# Side-chain changes in a minibinder against nucleoside-triphosphatase DRO23_01420

The binder covers a surface of nucleoside-triphosphatase DRO23_01420, from Thermoprotei, that runs from a glycine-rich loop along the following helix and across neighboring strands. The starting design, a 77-residue minibinder, meets this surface mainly through its first and third helices. Every structure and binding outcome described here comes from computation, not from experiment.

Target sequence: MLKIYVTGRPGVGKTTVVFKAMDILRKHGLKIGGIFCPEVRGSSGYRIGFKIVNLLDHSEGWLARKNVQLRGPRIGKYVVIVNDATVVGVKALKDAREKADVIIIDEVGPMELRVSELRREIVSSLKSNKHIIAVVHYRLRDFEIMNILRGYLKYEVTLTNRAMLPKIIADKILLETKR

Starting design: QRPSVRFEMLSALTKKARVRMSRRRLRRLARRLKGDPDAFTKLAIFYAAWVEGGGLSRRDVRELLRLLRRIARRRRR

In silico complex, binder last:
């Protein structure tokens, strides 16, 4: 089983790299599970928050909301929506460990890690006997997770390498799957 | 009621591609995406490329339009 993480500065293309790799793997018949936490914008382009999406069944909830009067952990102007993130994220990662060939975690970052049950499932998935592709926040400060990631293949995404990385990552997983 | 991630991705991408769509059509497409992992993945790739500052190339726009037409053709009454 192959353990991969990508990192790099915000906006460099980390999510794009991983999703293009996922598209290749899916086309080769691999089942993809995990979590995807996209930024959500309103119709006028203003930022609303972050969702959390189960990659197996596409169920979703809120990970964080911007400028709301809600209780929860705060990161800048965002409030983390612990109940939604727990319900969606825990199920997504448990299902992925049971049913998927490859687990994607996009991303291991400050918001996801403030949800304690989600954090536990992220750690369990990173240690699992599955292929893993994780997007890791460039300022990750979680010592336990950093220690686990020392055993991972690391790709730092840059403007110069991002076009080639999806195929490199997918081909490594496909080769390992044959073994 | 808050829009789904699928609706938000579709809304942003169709606006970027300069395709005019009603909210009702966007909701219908979003519902169809829920059961189509291939279409969801392709849409998510376009969305990630846009959000991460790469923009959409002319080829990307062409492929996005093919994807939207495929999703729209599902069932007729």
């Amino acid at each position: 089983m192959l353990k991969i993480y990508v990192t790099g500065r915000p906006g460099v293309g980390k999510t794009t790299v991983v999703f293009k790799a996922m598209d290749i793997l899916r086309k080769h018949g691999l089942k993809i599970g995990g979590i995807f936490c996209p930024e959500v914008r309103g119709s006028s382009g203003y930022r609303i928050g972050f969702k959390i999406v189960n990659l197996l069944d596409h169920s979703e909830g809120w990970l964080a909301r911007k400028n709301v009067q809600l209780r929860g952990p705060r990161i800048g102007k965002y409030v983390v929506i612990v109940n939604d993130a727990t319900v969606v994220g825990v199920k997504a990662l448990k299902d992925a460990r049971e049913k998927a060939d490859v687990i994607i975690i996009d991303e291991v970052g400050p918001m996801e890690l403030r949800v304690s049950e989600l954090r536990r499932e992220i750690v369990s998935s990173l240690k699992s006997n599955k292929h893993i592709i994780a997007v890791v926040h460039y300022r990750l400060r979680d010592f336990e997770i950093m220690n686990i990631l020392r055993g991972y293949l690391k790709y730092e995404v840059t403007l110069t390498n991002r076009a080639m990385l999806p195929k490199i990552i997918a081909d490594k997983i496909l080769l390992e799957t044959k073994r | 009621q808050r829009p789904s991630v699928r609706f938000e991705m579709l809304s942003a991408l169709t606006k970027k591609a300069r395709v005019r769509m009603s909210r009702r059509r966007l909701r219908r497409l979003a519902r169809r995406l829920k059961g189509d992992p291939d279409a969801f993945t392709k849409l998510a790739i376009f969305y990630a490329a846009w959000v991460e500052g790469g923009g959409l190339s002319r080829r990307d726009v062409r492929e996005l339009l093919r994807l939207l037409r495929r999703i729209a053709r599902r069932r007729r009454r």

All mutations are in the binder. Each variant is made from, and compared with, the working design, meaning the best design up to that point.

## The charged edges of the strands

Per the model, R2→E/V51→R probably enhances recognition of the target. Binder R2, in the loop before helix 1, has no stable contact, whereas glutamate there packs against and hydrogen-bonds to target W62 and forms a salt bridge with target R65. In helix 3, V51 only grazes target E39, but the longer arginine forms a salt bridge with it. Binder W50 loses its packing against target R41.

Each new side chain supplies a charge opposite to one on the target, a plausible source of the gain, though their contributions cannot be separated. Both mutations enter the working design.

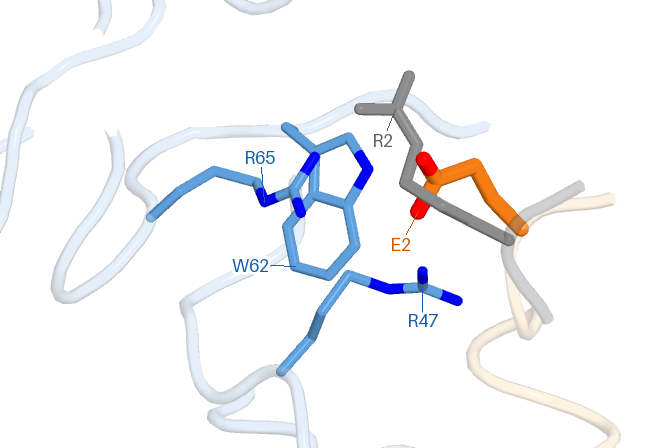
R2→E near target R47, W62 and R65, with the old side chain in gray, the new one in orange and target residues in blue. The close-ups each come from a single predicted structure, whose polar contacts are dashed; the text goes by what most predictions agree on, which may be fewer bonds.

## The aromatic patch and the strand surface

I'd call F40→L a predicted loser for binding the target. The phenylalanine, in helix 3, rests against target F36 and H58, while leucine keeps only H58. A broad, flat ring seems better able to span these two aromatic residues than a smaller aliphatic group. F40 stays.

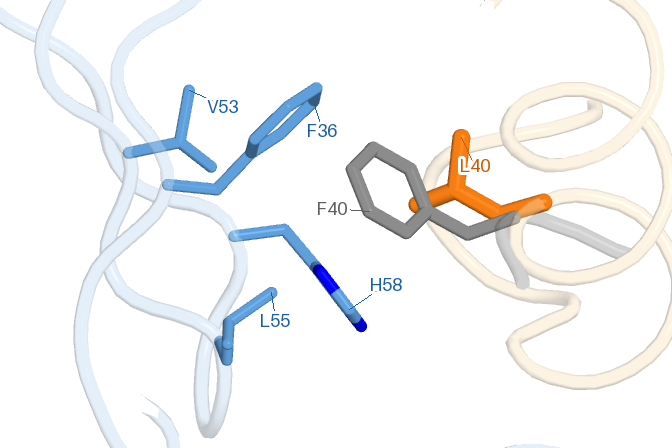
F40→L beside target F36, V53, L55 and H58.

When E8→P/A44→L is introduced into the working design, modelled binding is weakened. Proline at position 8 keeps the packing on target V40 and adds K51, and leucine at position 44 extends the alanine's contact with target F19 to F36. Binder V5 and L33 gain backbone hydrogen bonds, and V5 trades target P38 for W62. However, binder E2 loses its packing on W62 and its salt bridge with R65.

Proline lacks the amide hydrogen that a helix uses and may disturb helix 1, or the larger leucine may shift how helix 3 sits. Neither is tested alone, and neither is kept.

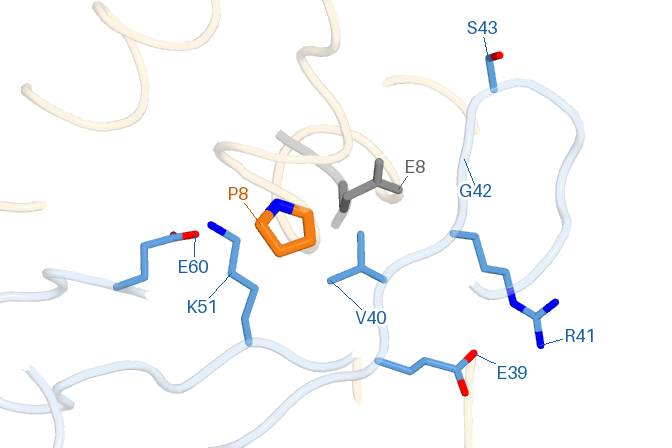
E8→P, with target E39 to S43, K51 and E60.

## Along the target helix and its glycine-rich loop

For D38→N, the computed verdict is an impaired binder. The aspartate, early in helix 3, lies near the like-charged target D23 but also forms a salt bridge with target R26. Neutral asparagine removes the repulsion and leaves only a faint contact with R26. The salt bridge apparently outweighs the nearby like charge, and D38 is retained.

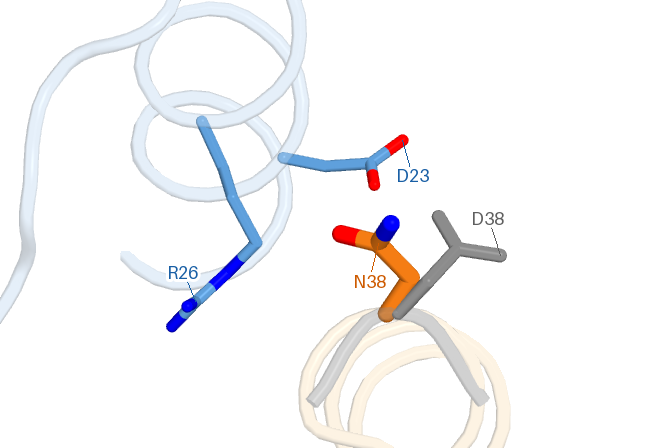
D38→N facing target D23 and R26.

The predicted affinity of the I45→Y variant, set against the working design, comes out behind. Isoleucine in helix 3 lies against F19, K20 and D23 of the target helix. Tyrosine keeps K20 and reaches T16, but gives up the other two. Binder T41 gains packing on target R26, while A48 loses its packing on target T16. The long ring probably fits this spot less closely than isoleucine, which remains.

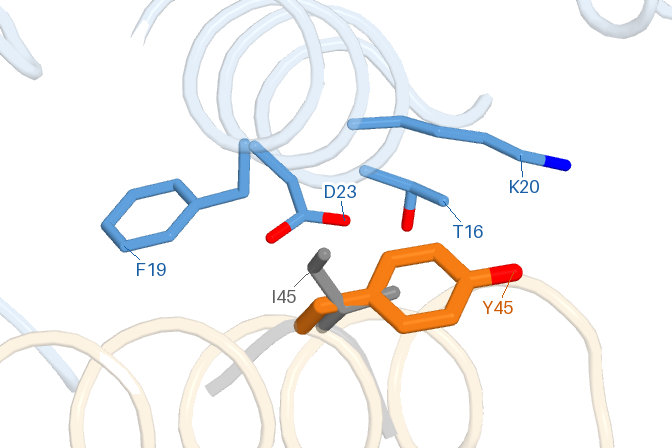
I45→Y among target T16, F19, K20 and D23.

Should the binder carry E52→I, its affinity is expected to fall sharply. The glutamate, late in helix 3, packs against target G11, G13 and T15. It hydrogen-bonds to the backbone of K14, T15 and T16, and to the T16 side chain. This stretch has the sequence of a P-loop, a motif whose backbone amides normally cradle a nucleotide's phosphates.

Isoleucine offers those amides no acceptor and retains only the G11 contact. Binder A48 and A49 also lose their backbone hydrogen bonds to T16, and a new bond from binder E8 to the backbone of target R41 does not compensate. A bulky nonpolar group appears badly matched to this polar site, so E52 stays.

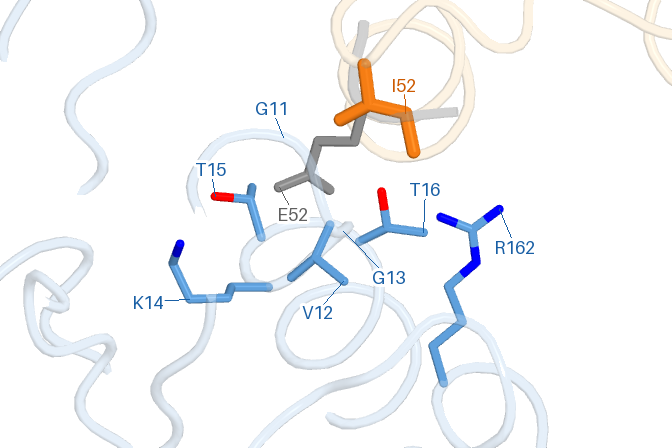
E52→I at target G11 to T16, with R162 also shown.

According to the model, I45→L probably impairs recognition of the target. Leucine keeps target F19 and K20 but loses D23. As with tyrosine, binder T41 picks up target R26 and A48 no longer packs on target T16. Because leucine and isoleucine are isomers, the difference probably lies in shape, with branching next to the backbone giving the better fit. I45 is kept.

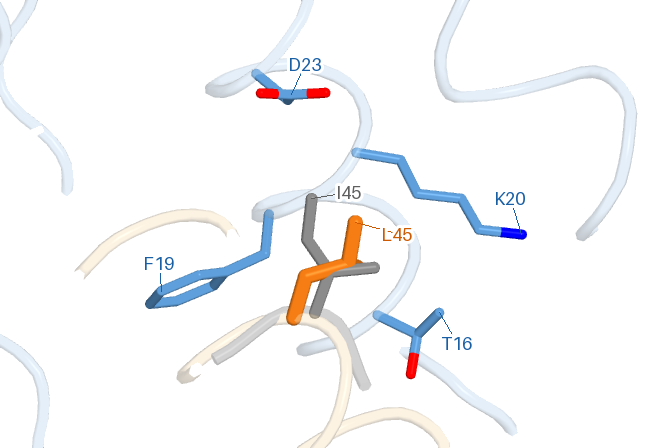
I45→L against target T16, F19, K20 and D23.

I'd call E52→F a heavy loser for predicted binding. The ring only brushes target G11, V12 and G13, and all of the glutamate's hydrogen bonds disappear. Like isoleucine, phenylalanine seems unable to replace polar contacts with useful packing here. The mutation is dropped.

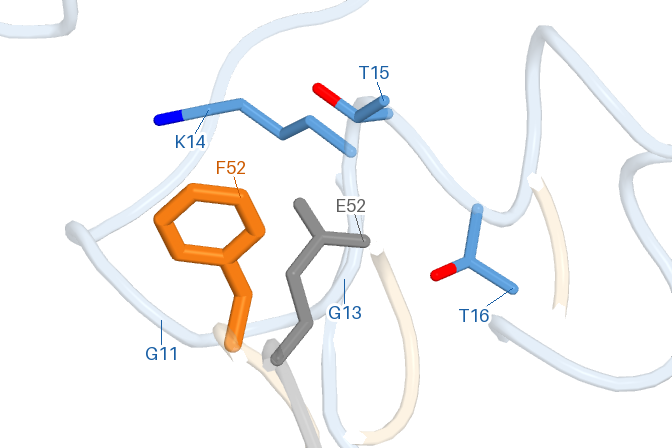
E52→F beside target G11, G13, K14, T15 and T16.

With E52→Y in the working design, computed binding is greatly weakened. The tyrosine does form a hydrogen bond, but to the backbone of target E39, and the contacts with the glycine-rich loop are lost. Binder P3 gains packing on target I48. A hydroxyl on a large ring evidently does not stand in for the carboxylate, and E52 again stays.

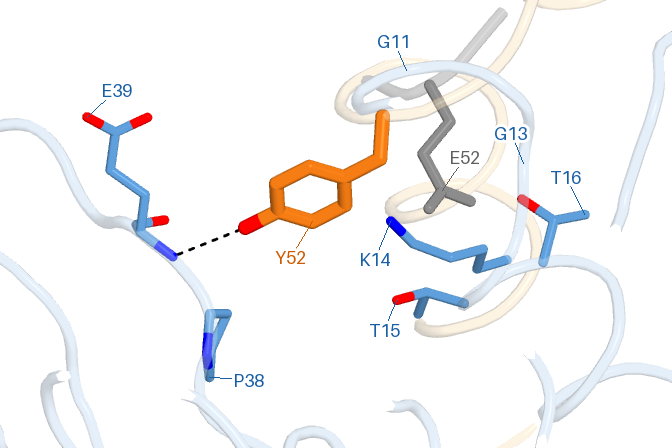
E52→Y, with target G11, G13, K14 to T16, P38 and E39.

## Helix 1 against the strands

The R6→H/F7→W variant is predicted to be an impaired binder. Arginine 6 hydrogen-bonds to the backbone of target H58 and forms a salt bridge with target E60. The shorter, mostly neutral histidine scarcely reaches either. Position 7 has no lasting target contact with either ring, and binder E2 loses its packing on target W62. Loss of the arginine is the likelier cause, although an indirect effect of tryptophan cannot be excluded. Neither mutation is adopted.

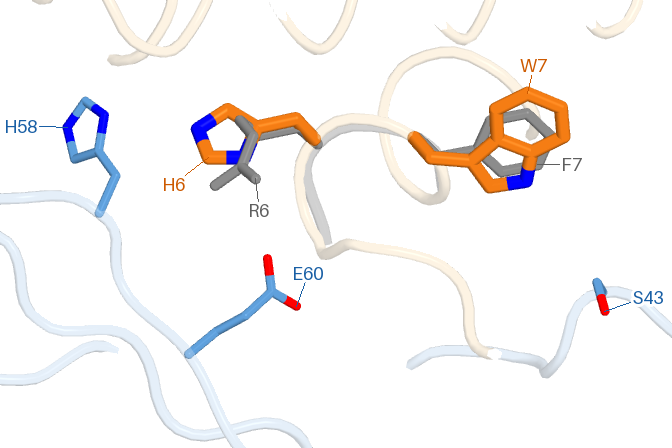
R6→H/F7→W, with target S43, H58 and E60.

The modelled affinity of the E8→M variant comes out about even. Methionine packs on target V40 just as glutamate does, and binder K15 gains a hydrogen bond to the backbone of target S43. This suggests that the contact with V40 does not depend on a negative charge. The working design is unchanged.

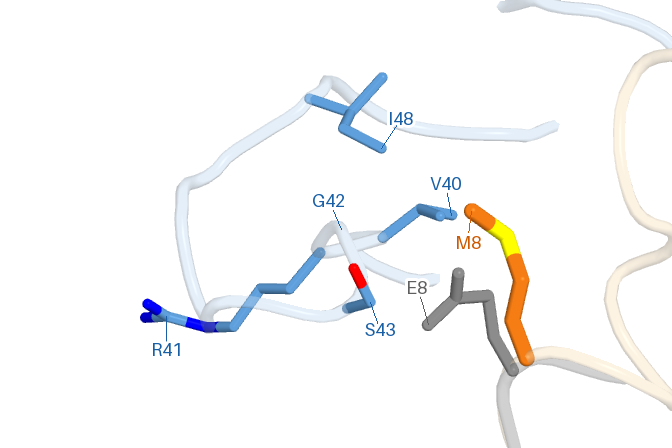
E8→M beside target V40 to S43 and I48.

## The middle of helix 3

Should the binder carry I45→L/A48→K, its computed affinity drops steeply. Leucine again loses target D23. Alanine 48 lies against target T15 and T16 and makes a backbone hydrogen bond to T16, whereas lysine packs on T15 and F36 and gives up T16. Binder A49 also loses its bond to T16, and E52 loses both its packing on target G13 and its bond to the T15 backbone.

I45→L alone carries a smaller predicted penalty, so lysine probably adds to it, perhaps by crowding a close approach and displacing E52. Both mutations are discarded.

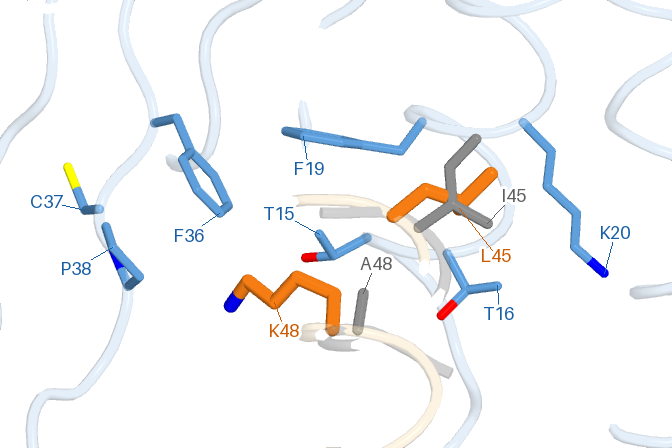
I45→L/A48→K, with target T15, T16, F19, K20 and F36 to P38.

## Helix 1 beside target V40

In the model, E8→Y probably enhances recognition of the target. Tyrosine keeps the packing on target V40 and extends it to I48. Binder K15 gains a hydrogen bond to the backbone of target S43, while V5 loses its contact with target P38. The K15 bond also appears with methionine, which brings no predicted gain, so the better explanation is that the ring covers both nonpolar residues. Y8 joins E2 and R51 in the working design.

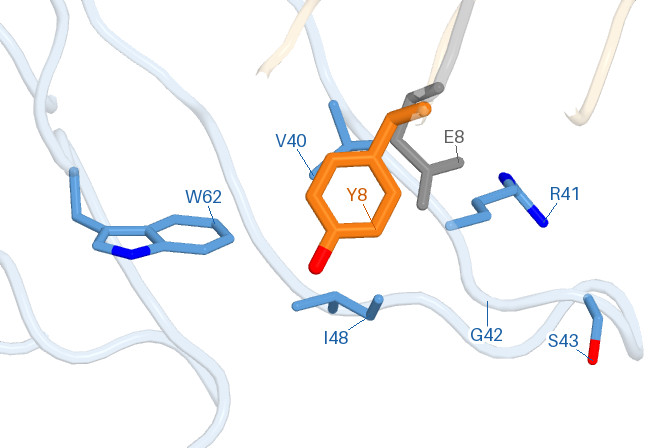
E8→Y, with target V40 to S43, I48 and W62.

## The two ends of helix 3

I'd call P37→Y/E52→N roughly neutral for predicted binding. Proline 37 packs on target R26 and H58, whereas tyrosine packs on L56 and H58 and hydrogen-bonds to the L56 backbone. Binder R6, K34 and G35 also gain contacts with H58. Asparagine 52 keeps only the packing on target G11. Binder K42 and I45 lose their contacts with target D23, and E2 its packing on target W62.

The even result is notable because the glutamate's hydrogen bonds are gone. Gains around H58 may offset that loss, or a small polar residue may be better tolerated than the bulky ones tried earlier. The pair cannot distinguish these possibilities and is not carried forward.

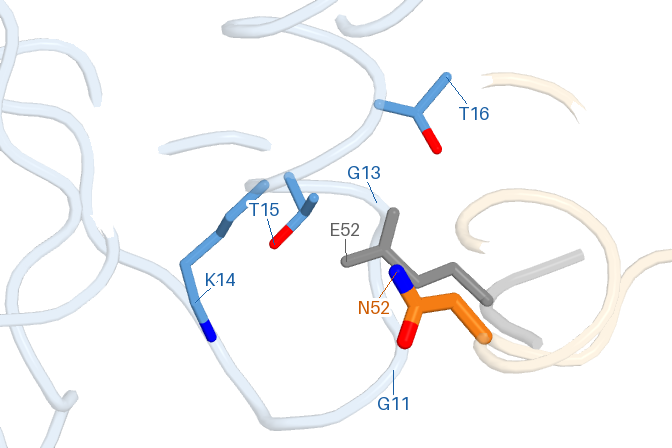
E52→N at target G11, G13, K14, T15 and T16.

When A49→Q/G53→N is introduced, modelled binding is left essentially unchanged. Glutamine packs on target T16 in place of the alanine's backbone hydrogen bond. Asparagine hydrogen-bonds to target R162, where glycine had no stable contact, and binder T41 gains a hydrogen bond to target R26. Against this, A48 loses its contacts with T16, and I45 its packing on target D23. Gains and losses seem to cancel, and the working design stands.

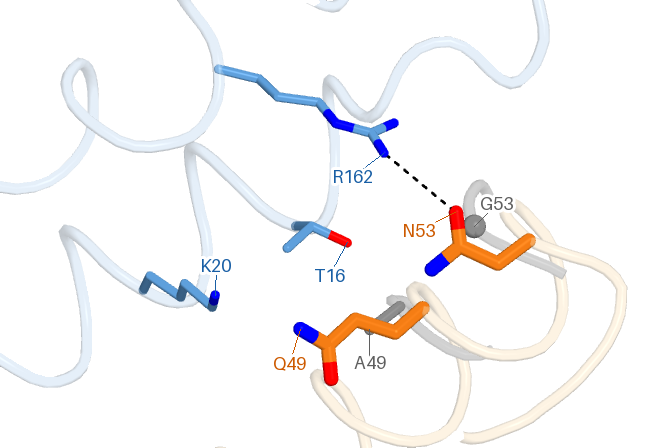
A49→Q/G53→N near target T16, K20 and R162.

## The complete interface

The best design carries R2→E/E8→Y/V51→R. Its predicted binding is far better than that of the starting design, and its interface is modelled with confidence.

Final design: QEPSVRFYMLSALTKKARVRMSRRRLRRLARRLKGDPDAFTKLAIFYAAWREGGGLSRRDVRELLRLLRRIARRRRR

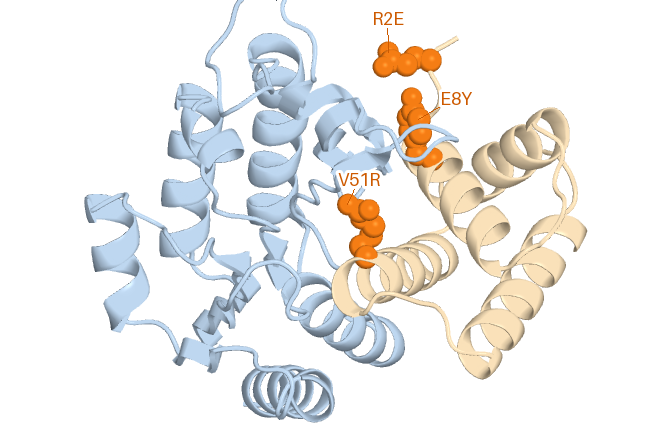
The final complex, with the target in pale blue, the binder in pale orange and the side chains that differ from the start as orange spheres.

The predictions favor a helix 3 that lies close against the target helix. It carries an aromatic F40 against target F36 and H58, a β-branched I45 against target F19, K20 and D23, and small residues at positions 44 and 48, although their enlargement is tested only in pairs. At its end, E52 presents a carboxylate to the backbone of target K14 to T16. On helix 1, an aromatic residue at position 8 is favored for covering target V40 and I48. Around these, the preferred charges complement the target's: binder E2 with R65, R6 with E60, D38 with R26 and R51 with E39.

The predictions argue most strongly against bulky nonpolar or aromatic residues at position 52, and against lysine at position 48 combined with leucine at 45. They also disfavor leucine at 40, leucine or tyrosine at 45, and neutralizing D38. Proline at 8 and histidine at 6 warrant caution, though each appears only alongside another mutation.